# A minibinder against a Bacteroidota peptidylprolyl isomerase

The target is a peptidylprolyl isomerase from Bacteroidota, or one domain of it.

Target sequence: MKVEKNKLVSIAYKISEDEPNGEILVEITEDEPEEILYDDDMENLVFYSRLKGLSAGESFSFVLEPEDAFGEYDEDEIVESDLNEFADMTNVNAKDLTEDMYFTYNNDEGETDYFRVKSINHLENKIKLDFNHPYAGKKIKVEGKIIDVKEPEDK

Starting binder: FNSRTKIVIIPVESESEDEIVFRVRIFNYDDLENPIDDFLLELDKHKNVYKEVKKLVERIAKYGPGLIITKYEELAIEVQLVLSVQKGLSR

Modelled complex:
Amino acid sequence: MKVEKNKLVSIAYKISEDEPNGEILVEITEDEPEEILYDDDMENLVFYSRLKGLSAGESFSFVLEPEDAFGEYDEDEIVESDLNEFADMTNVNAKDLTEDMYFTYNNDEGETDYFRVKSINHLENKIKLDFNHPYAGKKIKVEGKIIDVKEPEDK
Amino acid sequence: FNSRTKIVIIPVESESEDEIVFRVRIFNYDDLENPIDDFLLELDKHKNVYKEVKKLVERIAKYGPGLIITKYEELAIEVQLVLSVQKGLSR
């Protein structure tokens, strides 16, 4: 039974930066594998598309360039906004905002953004926000194993 | 932003040097004085924390769309990793 549409797939894997002594970012061990429903959306995603056609017991290893991983670093993702307008949009009092704050937003459409406060200028009523993914510009290495592939239960 | 909840995550002192502990408080924007959830997240400094942070993300998601605010870069990064991997990384 192979990884394909409408299969439940149990996966153990590690994601790390693809550098000498690169940091381990994600680790899912074989004794507690992650189970996913492999659907049409999974086939369109670079990470999961690489698993198609594998069977239980098969290993996989691949490197993703930034554009296929967490994105390229982009200076245009640093955005300046009016401080009071940002405070209103986020429902955070302007006095409570600091340069050491980090934001993650998950909306009704399932879209997510990450941004951090890069700088605040209270005198000019300005804030700079950095919307780059924390690992933007980095290659990653994915190593893992298909633990199980099975039919979903009837419903 | 169409946020319905505000999630505030701050580090708190831990009894163990091997742990990082965060207090997580979740509010509806209708009432920012009374959290609708308030709990501790305990992470082992010596282990990859992806699974623990995934449980956090899933717990928060039960309250609908929300804005997570933290003063701890490593936790914010882990949250973003969970969200990115759940969506299959870049499109």

Every structure and binding outcome here is predicted by computation rather than measured.

## The binder's helices

In terms of binding the target, mutating Val85 to Thr is predicted to make the design far inferior to the starting baseline. Val85, in the second helix, only grazes the target's Tyr13, Ile15, Val26 and Tyr48, yet with threonine no reliable complex emerges. The two side chains are similar in shape, so the likely cost is a hydroxyl in largely nonpolar surroundings.

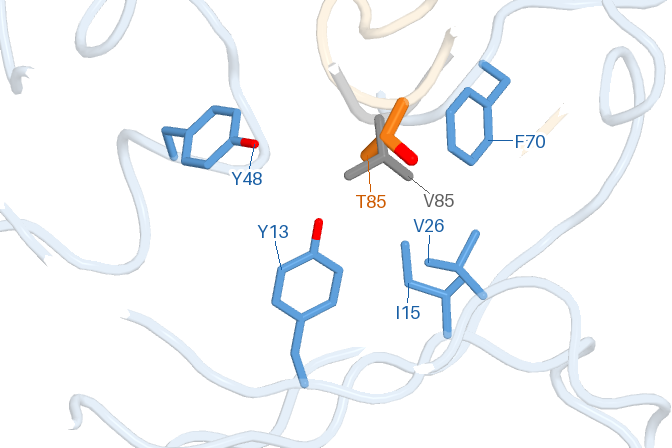
Val85 (gray) to Thr (orange), with the target's Tyr13, Ile15, Val26, Tyr48 and Phe70 in blue. Only one of the repeated predictions is pictured each time, with dashes for its possible hydrogen bonds; only those that persist from model to model count as bonds in the text.

Consider Tyr50 to Phe, which sharply worsens predicted binding. From the first helix, Tyr50 rests against the target's Val26 and Ile28. Phenylalanine keeps the ring, but the binder's placement becomes uncertain. The hydroxyl appears to matter, although these packing contacts do not reveal why.

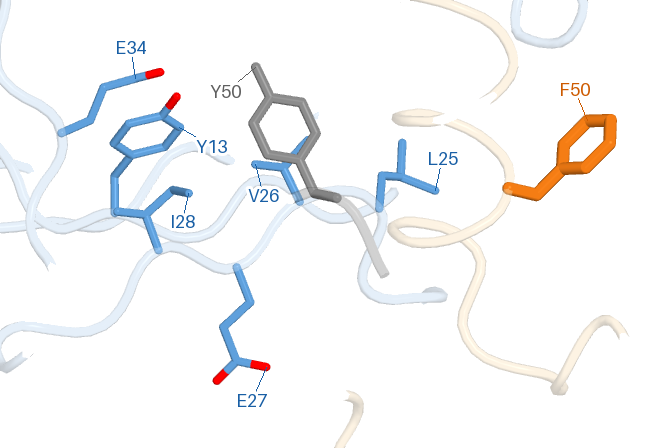
Tyr50 to Phe, overlaid on the baseline pose, near the target's Val26, Ile28 and Glu34.

## Strands and nearby loops

Here Lys6 to Tyr and Ile69 to Trp are examined together. Computed binding is greatly diminished. Lys6 brushes the target's Asn91 and Val92, whereas tyrosine finds no lasting partner, and position 69 shifts from the target's Phe103 to Met101. The binder's Asn48 also loses its hydrogen bond to the target's Glu27 backbone, and Val79 leaves the target's Thr104. Added bulk may unseat the binder, but neither mutation can be blamed alone.

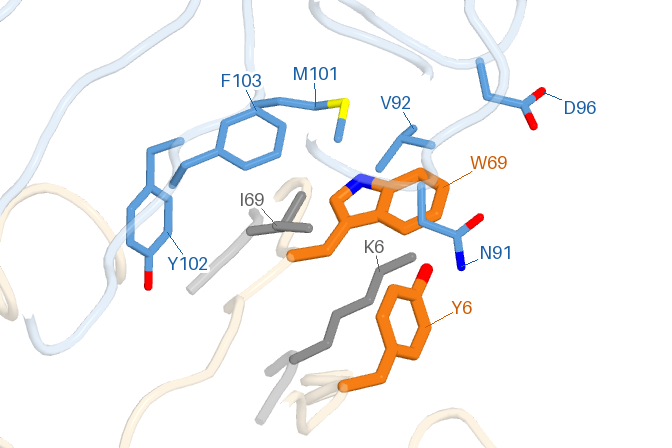
Lys6 to Tyr and Ile69 to Trp, with the target's Asn91, Val92, Met101 and Phe103.

Tyr29 to Asn is expected to make the binder much inferior to the baseline. This loop tyrosine has only slight contact with the target's Thr90 and Asn91, but the mutant finds no convincing docked position. So faint a contact hardly explains the loss; perhaps the ring supports the binder's own loop.

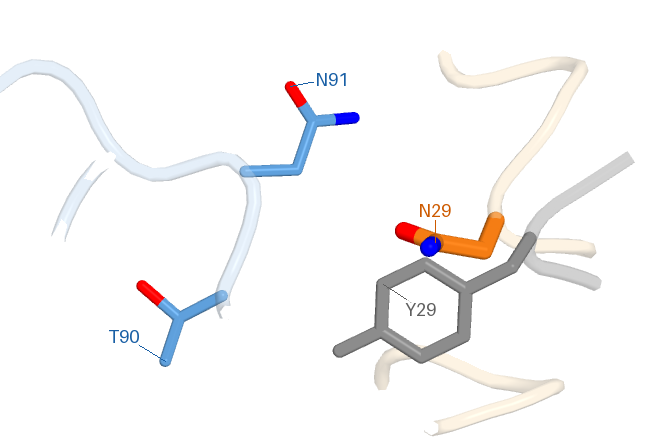
Tyr29 to Asn beside the target's Thr90 and Asn91.

Consider Phe1 to Met, which improves modelled binding and enters the baseline. Phenylalanine lies against the target's Met89, Tyr105 and Phe115, and methionine retains the aromatic partners. Its flexible chain may fit those rings more comfortably, though no new contact accounts for the gain.

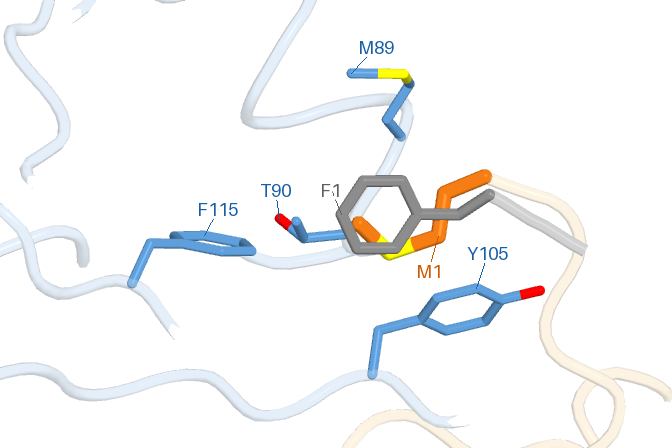
Phe1 to Met among the target's Met89, Tyr105 and Phe115.

## The second helix and the loops

Here Ile77 to His is examined. Predicted binding is enhanced, and the mutation is carried forward. Isoleucine packs against the target's Pro134 and Tyr135. Histidine does the same while also touching and hydrogen bonding to the target's Tyr114, and the binder's Glu73 gains a hydrogen bond to the target's Tyr102. A flat, polar ring plausibly suits a patch lined with tyrosines, which offer both aromatic faces and hydroxyls.

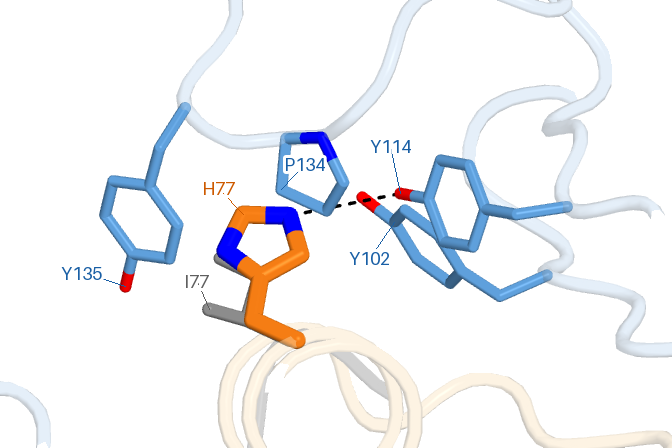
Ile77 to His with the target's Tyr102, Tyr114, Pro134 and Tyr135.

In terms of predicted binding, Tyr29 to Phe leaves the design on par with the baseline, and tyrosine stays. Glancing contact with the target's Thr90 and Asn91 becomes firmer packing on Asn91. Set beside the asparagine design, this suggests that position 29 needs its ring more than its hydroxyl.

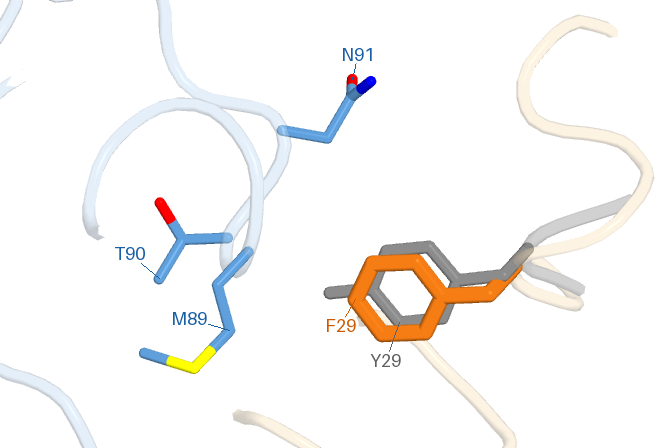
Tyr29 to Phe near the target's Met89, Thr90 and Asn91.

Consider Leu89 to Phe, which leaves computed binding about the same and is not adopted. This loop leucine sits against the target's Phe47 and Phe70, and the larger ring also reaches Ile15, Leu64 and Ala69. Elsewhere in the binder, Leu81 and Val85 gain packing and Gln80 gains hydrogen bonding, while Asn48, Glu73 and His77 lose hydrogen bonds to the target. These changes may offset one another.

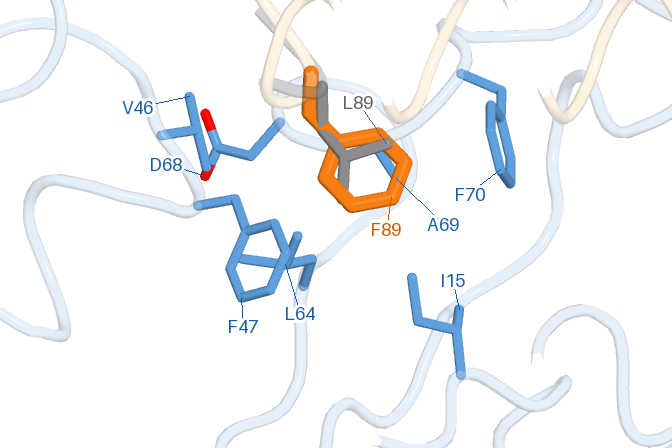
Leu89 to Phe among the target's Ile15, Phe47, Leu64, Ala69 and Phe70.

Here Glu78 to Leu is examined. Modelled binding is essentially unaffected, so glutamate remains. Either side chain merely skims the target's Leu25, while the binder's Leu81 trades the target's Tyr135 for Val26. Position 78 is probably too peripheral to reward a hydrophobic group.

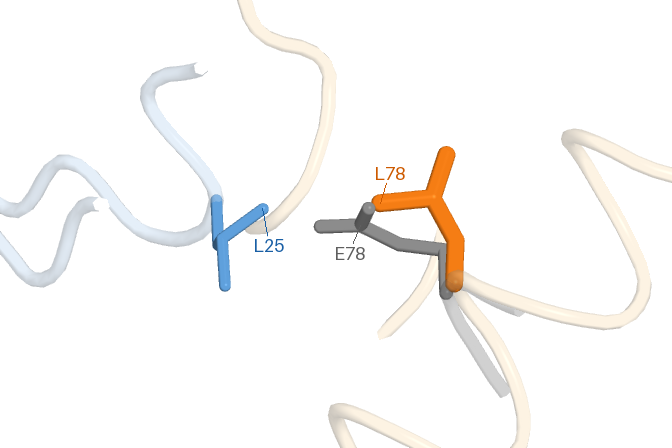
Glu78 to Leu beside the target's Leu25.

Leu83 to Asp is predicted to put the binder level with the baseline, which keeps leucine. Both residues touch the target's Thr112. Aspartate also hydrogen bonds to it, as the binder's Gln80 now does, and Tyr29 bonds to the target's Thr90 backbone. The new bonds may only repay the cost of stripping water from polar groups.

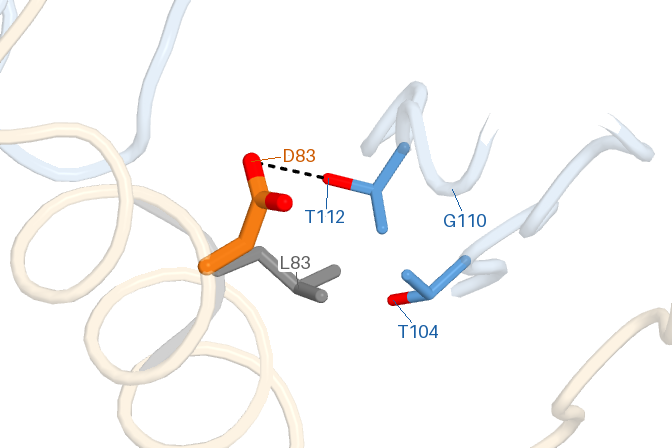
Leu83 to Asp with the target's Thr104, Gly110 and Thr112.

## The paired strand and the wider interface

Consider Gly66 to Tyr with Gln86 to Pro, which together improve predicted binding and join the baseline. Gly66 pairs backbone to backbone with the target's Asn106; tyrosine preserves that bond and adds packing against the same residue. Gln86 has no persistent partner, while proline lightly touches the target's Tyr48.

Elsewhere, the target's Asp108 gains a hydrogen bond from Asn2 and a salt bridge from Arg4, and the binder's Tyr29 bonds to the target's Met89 backbone. The binder's Ser3 and Lys6 lose, respectively, packing on the target's Tyr105 and hydrogen bonding to its Asn91. Extra packing or a stiffer loop could explain the benefit, but their shares cannot be separated.

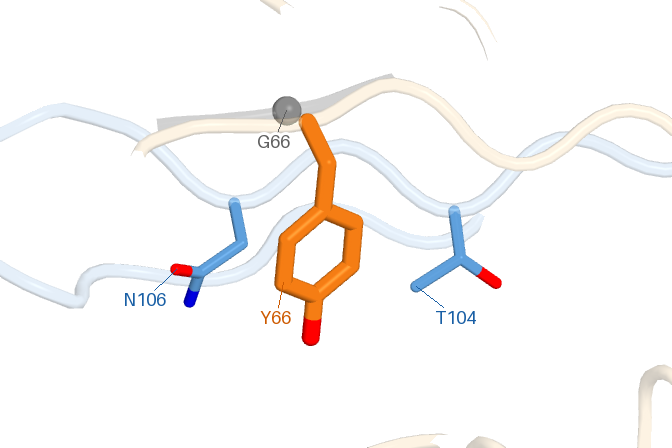
Gly66 to Tyr beside the target's Thr104 and Asn106.

Here Tyr50 to Met and Leu89 to Trp are examined. Computed binding falls steeply, and both are dropped. Methionine keeps the target's Val26 but loses Ile28. Tryptophan keeps the target's Phe47 and Leu64 and gains Ile15, but gives up Ala69 and Phe70. The binder's Tyr29 and Asn48 lose hydrogen bonds, while its Lys6 and Ile68 gain contacts. The earlier sensitivity of Tyr50 makes its replacement a suspect, though tryptophan may also be too large.

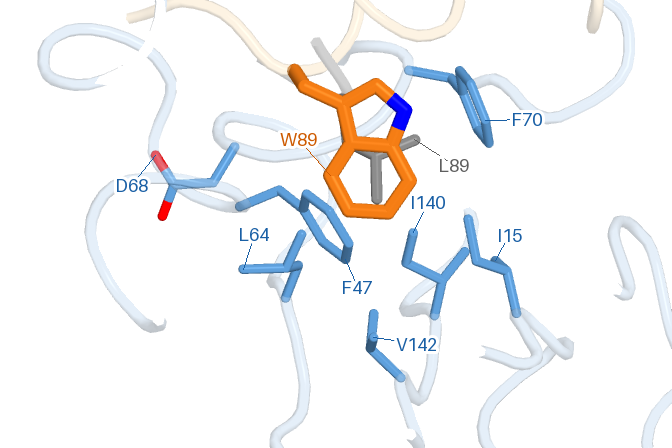
Leu89 to Trp among the target's Ile15, Phe47, Leu64 and Phe70.

In terms of binding the target, Tyr66 to Arg is expected to make the design far inferior to the baseline. Tyrosine both bonds to and leans on the target's Asn106, whereas arginine yields no dependable binding arrangement. Glycine is tolerated here in earlier designs, so arginine's charge or length is a likelier cause than the missing ring alone.

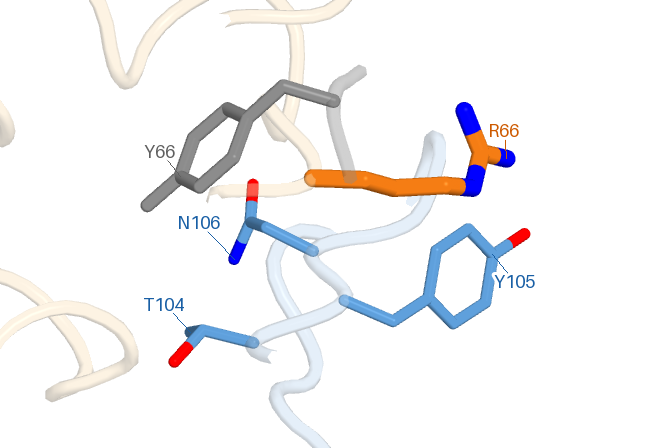
Tyr66 to Arg, overlaid on the baseline pose, with the target's Thr104, Tyr105 and Asn106.

Consider Pro65 to Gly, which leaves predicted binding much as it is and is not retained. Proline nestles against the target's Asn107 and Asp108. Glycine instead hydrogen bonds to Asp108 through its backbone, while the binder's Asn2 loses its bond to that residue, in what looks like an even exchange.

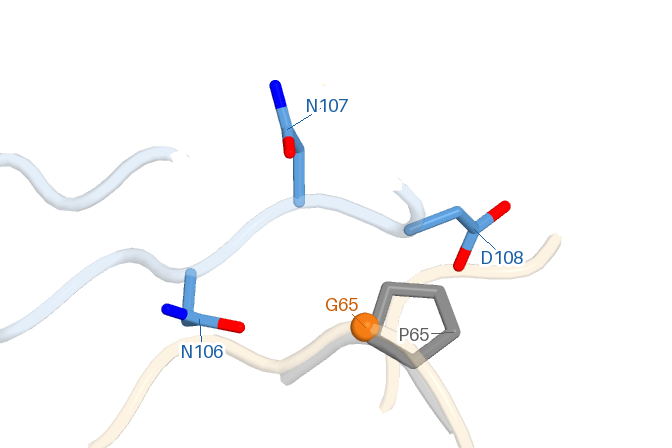
Pro65 to Gly near the target's Asn106, Asn107 and Asp108.

Here Arg4 to Lys and Lys71 to Arg are examined. Modelled binding is largely unaffected, and the baseline stands. Position 4 loses its salt bridge to the target's Asp108 and finds no stable substitute. Arg71 preserves lysine's packing on the target's Asp100 and Met101, adding a salt bridge to Asp100 and hydrogen bonds to Thr98 and the Asp96 backbone. A gain in one loop may cancel a loss in the other, or neither may matter much.

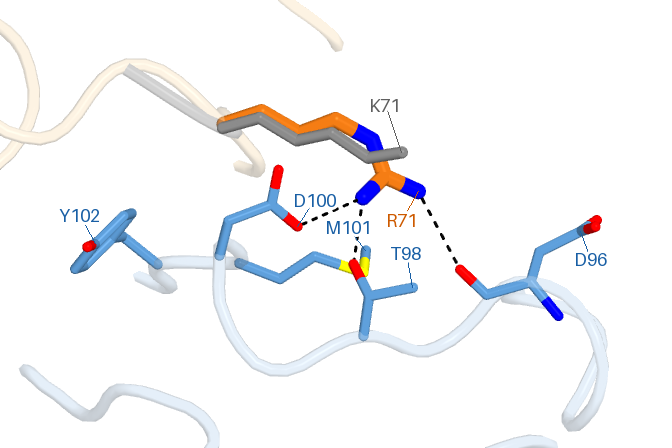
Lys71 to Arg with the target's Asp96, Thr98, Asp100 and Met101.

## The whole interface

The best design carries Phe1 to Met, Gly66 to Tyr, Ile77 to His and Gln86 to Pro. It is predicted to bind far better than the starting binder, with a confidently modelled interface.

Its sequence: MNSRTKIVIIPVESESEDEIVFRVRIFNYDDLENPIDDFLLELDKHKNVYKEVKKLVERIAKYGPYLIITKYEELAHEVQLVLSVPKGLSR

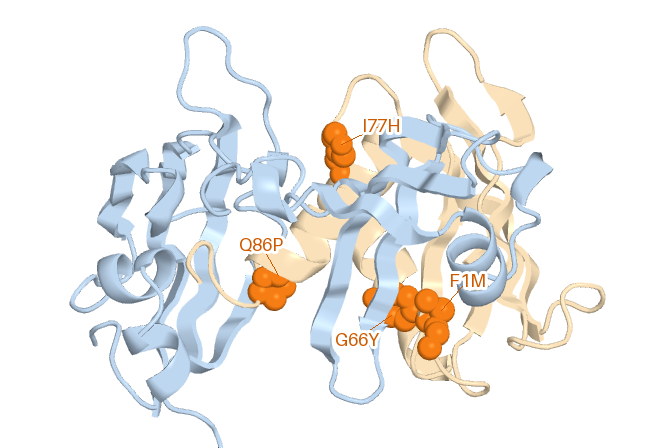
The final complex, with the target pale blue, the binder pale orange and the mutated side chains as orange spheres.

The predictions favor a binder strand whose residues 66, 68 and 70 pair with the backbone of the target's Asn106, Thr104 and Tyr102, with nonpolar Leu67 and Ile69 covering the target's Phe103. They prefer flexible methionine at binder position 1, and Tyr66 in combination with Pro86.

Along and beyond the second helix, they favor nonpolar side chains at 81, 85 and 89 around the target's Phe70, with leucine or phenylalanine serving at 89. Histidine suits position 77 against the target's Pro134 and Tyr135, although its hydrogen bond to Tyr114 does not persist in the final model. The models also call for tyrosine at binder position 50 and an aromatic ring at 29.

The binder mutations they disfavor are Thr85, Phe50, Asn29 and Arg66, along with the pairs Tyr6 with Trp69 and Met50 with Trp89. Positions 65, 78 and 83, and 4 and 71 together, tolerate the substitutions tried, but new polar contacts there bring no net gain in predicted binding.